Binder design against a plant ADP-ribosyl cyclase/cyclic ADP-ribose hydrolase

The target is an ADP-ribosyl cyclase/cyclic ADP-ribose hydrolase from the fabids, a large group of flowering plants. The chain used here may be one domain of the full protein.

Target sequence: MATKTFSSSSSSSRKYDVFLSFRGDDTRLSFTDHLYKSLSDKGIYTFRDDKKLEKGKDVAPELLKAIEESRFAIVIFSKDYASSTWCLVELANIVECKKELGLIVLPVFYHVEVEDVKERTWEFGKAFSKHYKTDSEDDMRKVKEWREALTEVASSIEG

The binder is a 64-residue miniprotein, mostly two helices joined by a short loop.

Starting design: MKKKAEFILEIEENEKIIEGMAEIFVEIFKSQGYSPEEIKEMKEEFEKIAKQLREKIEKEAKKQ

Co-folded model of the target and the binder:
């Protein structure tokens, strides 16, 4: 090819319409399950990683690829969302895709206040504070990245 | 290089998805007892998102 072409398909070829980011233990599957079914019933192709319901599993490469291949991400902030390293790594990747690929991010504040997520206060702050108990500079850098991602997403819409 | 028809289709697909999400969240939040004013604000946010996304895609199409 003499011209520089896209190495990937156009945005209309994204595999998923919506990516769901959530903490399964908090939502007890009822809220997220209802949302997932409702989206599917309208023909909205939705990624929900049921494997996140199994603790101790590393973030799968297919999960990160699904974020990149999604048009929208719905982030369900719940009381213990920030205590999960898996959720925070996922959120950091969602923010990266928002910035680099134009992923549209929709925060949902499920029984938490917007300011509690932005400022990491009350129960949300308690969940996040577990990550401050590390001596590693690499871990402190990750905590800083997670803090910035929380603020970015919580501030992106309506507040 | 994207064709003009592909940009138009992308806009239409995004707007259909946003409308569908808005309808779902309206139904869920009504069932949870959210006020009509809170529901109206949520609808306005979805409309704002749709407008912003449409403008972004139209701007990108002009660069082509």
């Amino acid at each position: 090819m003499a011209t520089k072409t896209f190495s990937s398909s156009s945005s209309s070829s994204r595999k998923y319409d919506v990516f769901l980011s959530f903490r399964g233990d908090d939502t007890r599957l009822s809220f997220t399950d209802h949302l997932y079914k409702s989206l599917s019933d309208k023909g909205i192709y939705t990624f929900r990683d049921d494997k996140k319901l199994e603790k101790g599993k590393d973030v799968a490469p297919e999960l990160l690829k699904a974020i990149e291949e999604s048009r929208f991400a719905i982030v369900i902030f719940s009381k213990d969302y920030a205590s999960s390293t898996w959720c925070l790594v996922e959120l950091a990747n969602i923010v990266e895709c928002k910035k680099e690929l134009g992923l549209i991010v929709l925060p949902v504040f499920y029984h938490v206040e917007v300011e509690d997520v932005k400022e990491r206060t009350w129960e949300f702050g308690k969940a996040f504070s577990k990550h401050y108990k590390t001596d590693s500079e690499d871990d402190m850098r990750k905590v800083k990245e997670w803090r910035e991602a929380l603020t970015e997403v919580a501030s992106s819409i309506e507040g | 290089m994207k064709k003009k028809a592909e940009f138009i289709l992308e806009i239409e697909e995004n707007e259909k998805i946003i409308e569908g999400m808005a309808e779902i969240f309206v139904e869920i939040f009504k069932s949870q007892g959210y006020s009509p004013e809170e529901i109206k604000e949520m609808k306005e946010e979805f409309e704002k998102i749709a407008k912003q996304l449409r403008e972004k895609i139209e701007k990108e199409a002009k660069k082509q």

The site on the target is mixed. Its middle is greasy, with F72, I74, L106 and V108 on strands and F31, L35 and L39 on helices. Charged residues surround it: R14, D17 and R71 toward one side, K42 on a helix. Another edge, around S156, I157 and G159, offers small side chains and exposed backbone. In the starting design, helix 1 of the binder covered most of this surface. M21 and F25 sat in the greasy middle, E13 paired with R71, and E23 paired with K42. Helix 2 added I49 and L53.

All structures and binding effects described here were computed with a model, and none were measured. Each design was compared with the best design so far, and its substitutions were kept only if it ranked higher.

1. The first design carried one substitution, K48->R, in helix 2 of the binder. It is expected to leave affinity about unchanged, so K48 stayed. Neither the lysine nor the arginine held a steady contact with the target. Both are long and positively charged, so a small effect is unsurprising.

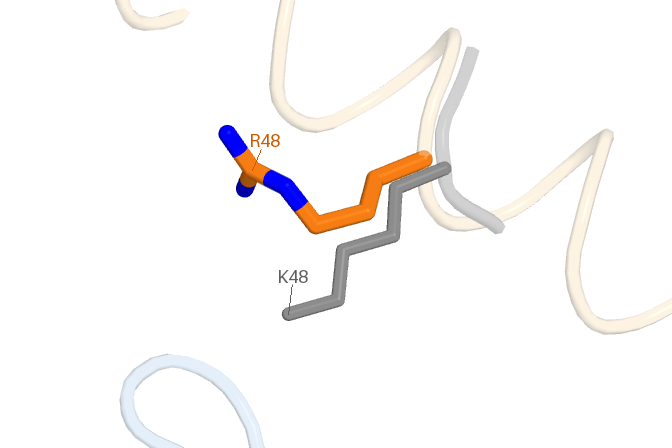
Close-up of K48->R, with the old side chain in gray and the new one in orange; no target residue (blue) is close enough to be drawn. Throughout, dashed lines are the polar contacts of just the one model drawn; the discussion ignores those that don't recur across predictions.

2. The next design combined F29->Y in helix 1, Y34->M in the loop and Q52->E in helix 2. Together they are expected to enhance affinity, and all three were carried forward. The contacts do not say why. Residue 29 only grazed the target's V108 before and after, while positions 34 and 52 had no steady contact in either form. The gain belongs to the set, not to any one member.

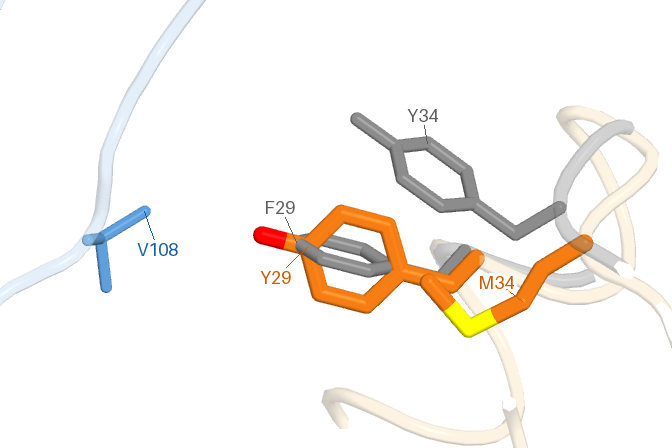
Close-up of F29->Y and Y34->M near the target's V108.

3. I28->V, in helix 1, was tried alone. This substitution is expected to reduce affinity, and I28 was retained. Both side chains lay against the target's F31 and H34, and a few neighboring binder residues even gained contacts. Valine is slightly smaller than isoleucine, but the listed contacts do not explain the loss.

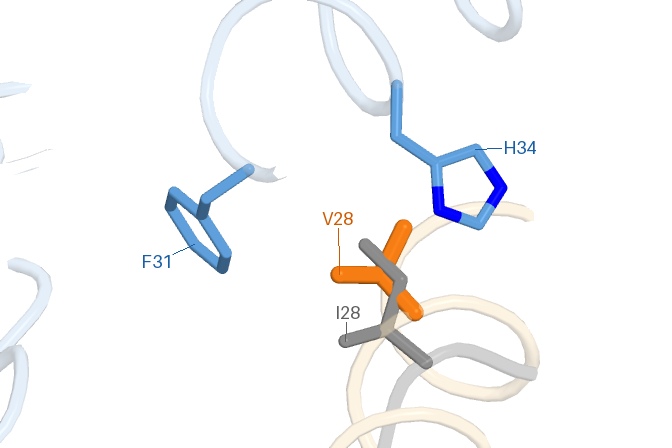
Close-up of I28->V beside the target's F31 and H34.

4. L9->F placed a larger aromatic side chain near the start of helix 1. Predicted affinity was about the same, and L9 stayed. Neither residue held the target steadily. Nearby, the binder's E10 gained a salt bridge with the target's R14 while E13 lost its own with R71, an exchange that may have roughly balanced out.

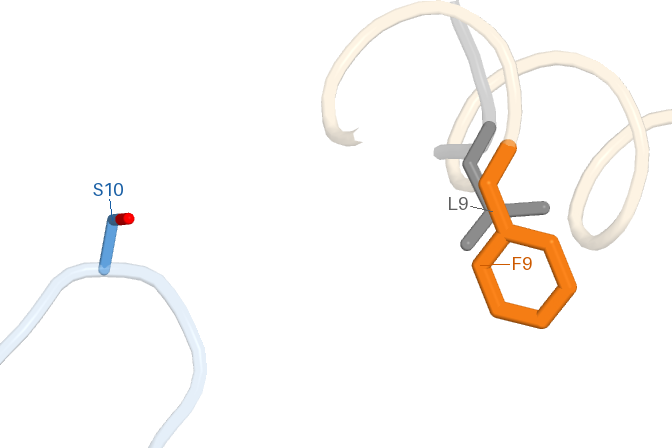
Close-up of L9->F, with the target's S10 drawn.

5. Three substitutions came together here: L9->T and I18->E in helix 1, and E45->R in helix 2. The set is expected to reduce affinity greatly, and none was kept. I18 had rested on the target's F72, and E18 put a charge against that same greasy ring, a plausible source of trouble. R45 left behind the glutamate's closeness to the like-charged E158 and touched I157 and G159. However, the whole binder shifted, and E13 lost its salt bridge with R71, so the blame cannot be divided.

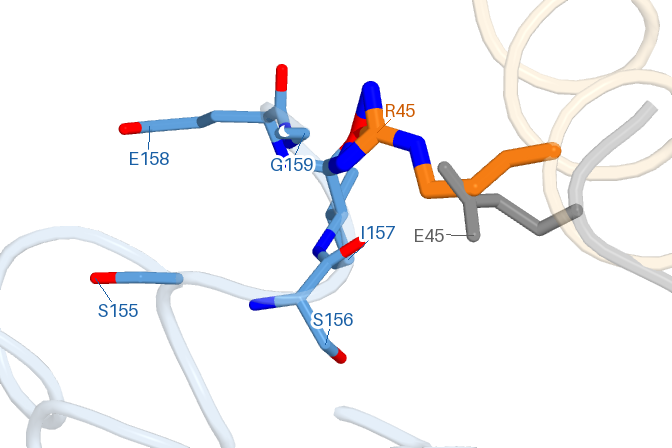
Close-up of E45->R near the target's S155, S156, I157, E158 and G159, with the old binder laid onto the new pose.

6. E13->T in helix 1 was paired with I49->V in helix 2. The pair is expected to change affinity very little, and the best design so far stood. E13 had a hydrogen bond to the target's S11 and a salt bridge with R71; T13 merely brushed R71. V49 kept light contact with I104 and L106 but lost I157. Perhaps E13's polar contacts contributed little overall, although the second substitution could have masked a cost.

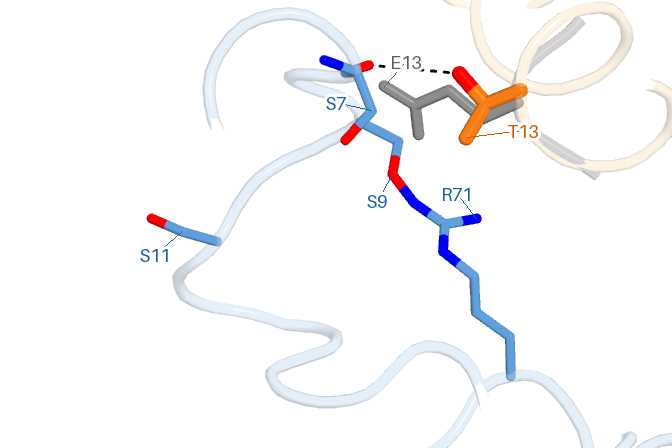
Close-up of E13->T, with the target's S7, S9, S11 and R71 drawn.

7. This design joined E13->Y, G20->L and M21->F, all in helix 1. It is expected to reduce affinity and was set aside. On paper the contacts grew: Y13 hydrogen-bonded to the target's D17, L20 settled against K42 and I44, and F21 added V18, L39 and I44 to the F72, I74 and L106 already touched by M21. More contact did not mean a better prediction. The added bulk at 20 and 21 may have fitted poorly, but this combination cannot prove it.

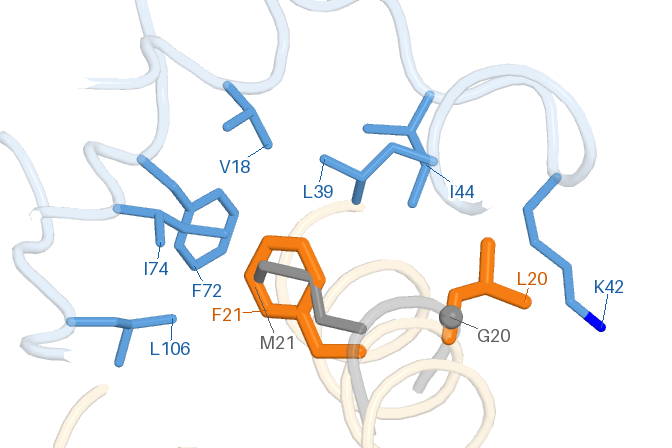
Close-up of M21->F and G20->L among the target's V18, L39, K42, I44, F72, I74 and L106.

8. N14->Q and F25->E, both in helix 1, were tested together. They are expected to reduce affinity greatly, and both were dropped. N14 had hydrogen-bonded to the target's R71, while F25 had filled a greasy spot formed by L35, I74 and V108. The model could not place this variant reliably, so its new contacts cannot be read. A charged glutamate in place of F25 is a likely contributor, since that pocket offers it no evident partner.

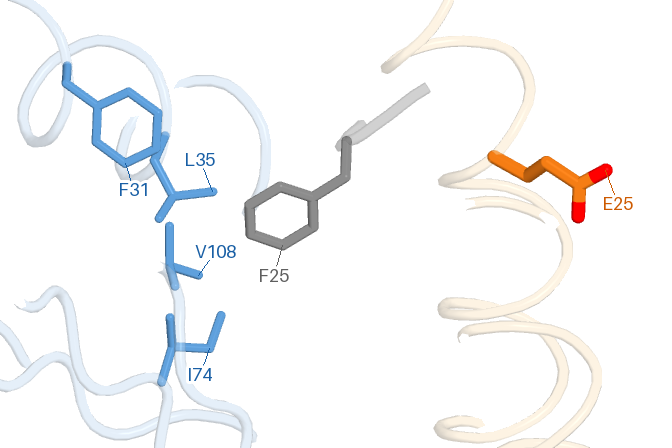
Close-up of F25->E near the target's F31, L35, I74 and V108, with the variant laid onto the earlier design's pose.

9. E13->Y returned, this time with E41->R in helix 2. The pair is expected to enhance affinity, and both were carried forward. Y13 exchanged the glutamate's bonds to S11 and R71 for a hydrogen bond to the target's D17, and it lay against both D17 and R71. R41 had no steady contact, just as E41 had none. Tyrosine offers both a ring and a hydroxyl, which may suit this charged corner, but the pair was never separated.

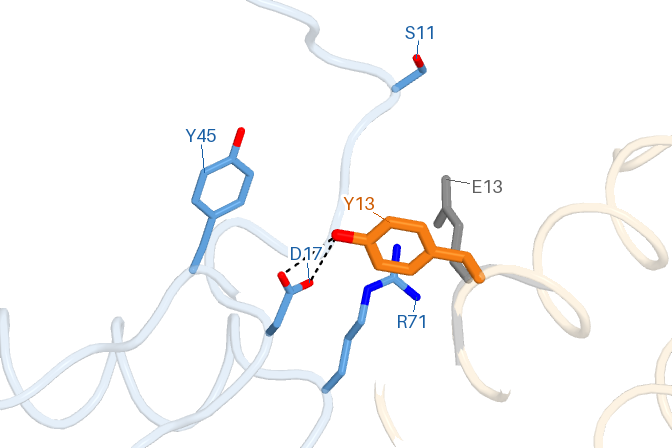
Close-up of E13->Y, with the target's S11, D17, Y45 and R71 drawn.

10. Q32->D, near the end of helix 1, was a single substitution. It is expected to enhance affinity, and D32 was kept. Q32 had only skimmed the target's F31, whereas D32 rested against F31 and Y110 and hydrogen-bonded to Y110. That new polar bond is a reasonable explanation. The binder's E10 also formed a salt bridge with R71, which may have helped.

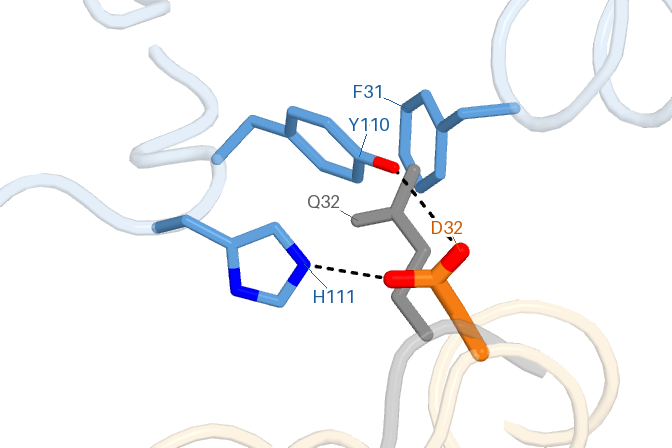
Close-up of Q32->D near the target's F31, Y110 and H111, with the old binder laid onto the new pose.

11. N14->R in helix 1 was combined with E45->F in helix 2. Together they are expected to enhance affinity, and both were carried forward. The binder's R14 hydrogen-bonded to the backbone of the target's G102 and covered R71 and F72, despite lying near two like charges, the target's own R14 and R71. F45 kept the glutamate's contacts with L106, P107 and I157 and added S156. A greasy ring should suit that surface better than an acid, though the gain is shared. K48 also gained a hydrogen bond to the backbone of G159.

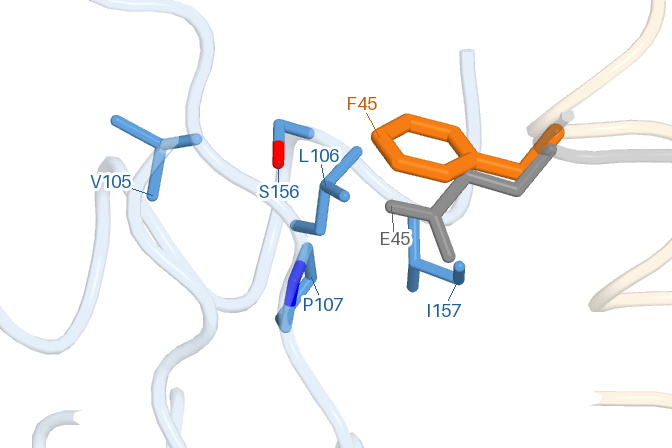
Close-up of E45->F near the target's V105, L106, P107, S156 and I157.

12. I28->T in helix 1 went in alongside F45->L in helix 2. Predicted affinity stayed about level, so I28 and F45 remained. T28 touched the same F31, H34 and L35 as isoleucine. L45 lost S156 but still covered L106, P107 and I157, consistent with a need there for greasy surface that a ring is not alone in meeting.

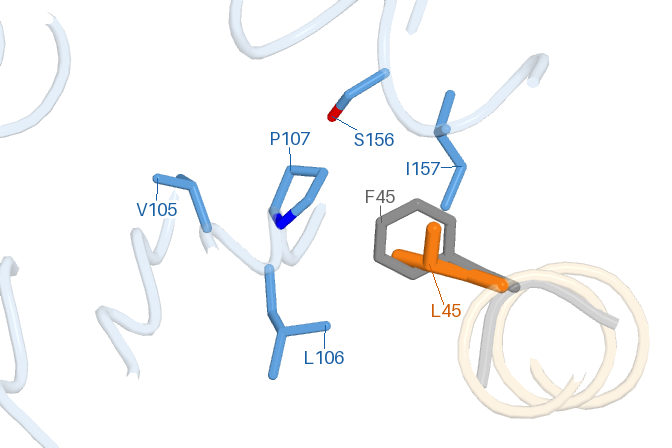
Close-up of F45->L near the target's V105, L106, P107, S156 and I157.

13. I28->L and S31->E in helix 1 were joined by K48->R in helix 2. The trio is expected to make little difference to affinity, and none was adopted. L28 kept isoleucine's three neighbors, and E31 only skimmed H34. R48 hydrogen-bonded to the backbone of S156 and I157 in place of G159, so one long, positively charged side chain stood in for another.

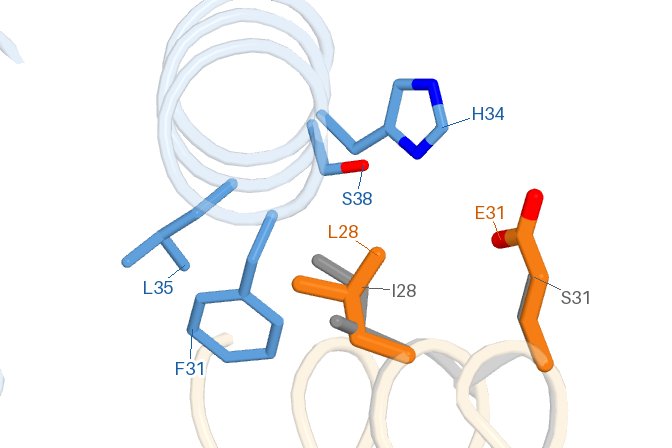
Close-up of I28->L and S31->E near the target's F31, H34, L35 and S38.

14. E10->M in helix 1 was paired with K48->F in helix 2. The result is expected to reduce affinity greatly, and E10 and K48 stayed. M10 lost both the contact and the salt bridge that E10 had made with the target's R71. F48 still lay against G159 but could not keep lysine's hydrogen bond to its backbone. Losing these polar partners probably hurt, in shares that remain unknown.

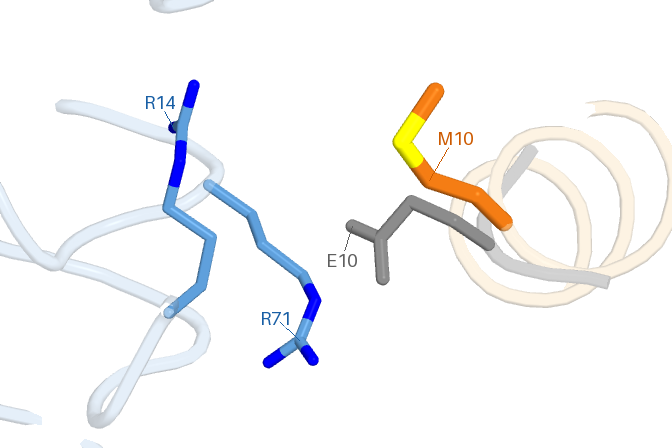
Close-up of E10->M, with the target's R14 and R71 drawn.

15. Two neighbors in helix 2 changed together, F45->K and F46->I. They are expected to leave affinity about unchanged, and both phenylalanines stayed. K45 gave up L106 and P107 but hydrogen-bonded to the backbone of S156, while I46 touched L106 more lightly than F46 had. The new polar bond may have offset the lost greasy contact.

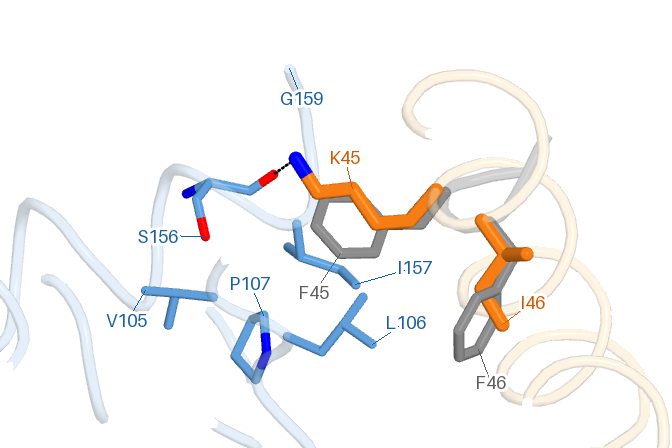
Close-up of F45->K and F46->I near the target's V105, L106, P107, S156, I157 and G159.

16. E10->K and I24->T, both in helix 1, made up this design. It is expected to reduce affinity greatly, and neither was kept. K10 lost the salt bridge with R71, and its positive charge would be expected to repel that arginine. T24 held on to L39 but lost S38 and K42. Either change could have done the damage.

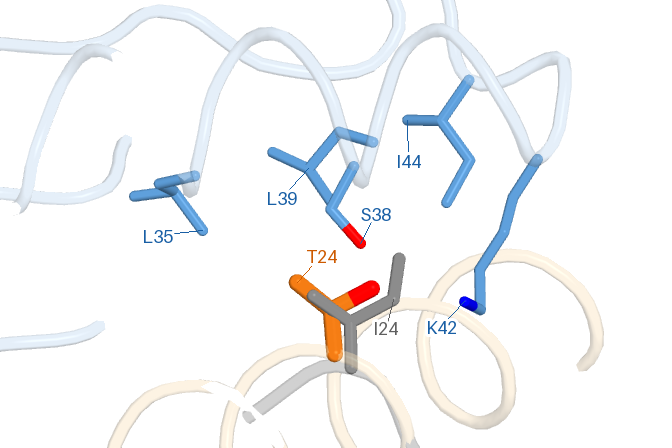
Close-up of I24->T near the target's L35, S38, L39, K42 and I44.

The overall best was therefore the design from paragraph 11, which combined F29->Y, Y34->M, Q52->E, E13->Y, E41->R, Q32->D, N14->R and E45->F. Its predicted affinity was far better than that of the starting design.

Final design: MKKKAEFILEIEYREKIIEGMAEIFVEIYKSDGMSPEEIKRMKEFFEKIAKELREKIEKEAKKQ

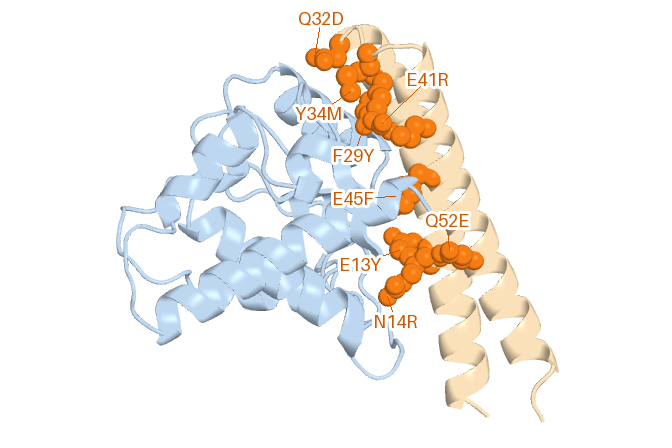
The whole final complex, with the target in pale blue, the binder in pale orange and the side chains that differ from the start as orange spheres.

What does this target want from a binder? The predictions favor a greasy core on helix 1, where I18, M21, I24 and F25 meet F72, L106, L39, L35, I74 and V108. Designs that put acid at 18 or 25 fell sharply, though always with other changes. Position 28 accepted leucine or threonine in combinations, while valine alone lowered the prediction. Near R71, an acid at position 10 looks valuable: both designs that removed it did much worse, though each also changed another contact residue. Position 13 seems to suit tyrosine facing D17 and R71, provided positions 20 and 21 are not made bulkier at the same time. Aspartate at 32, facing Y110, has the clearest support because it was tested alone. On helix 2, position 45 tolerated phenylalanine, leucine or lysine, and position 48 suits a long, positive side chain that can reach exposed backbone. Above all, the predictions advise against burying charge in the greasy center or losing the acid that faces R71.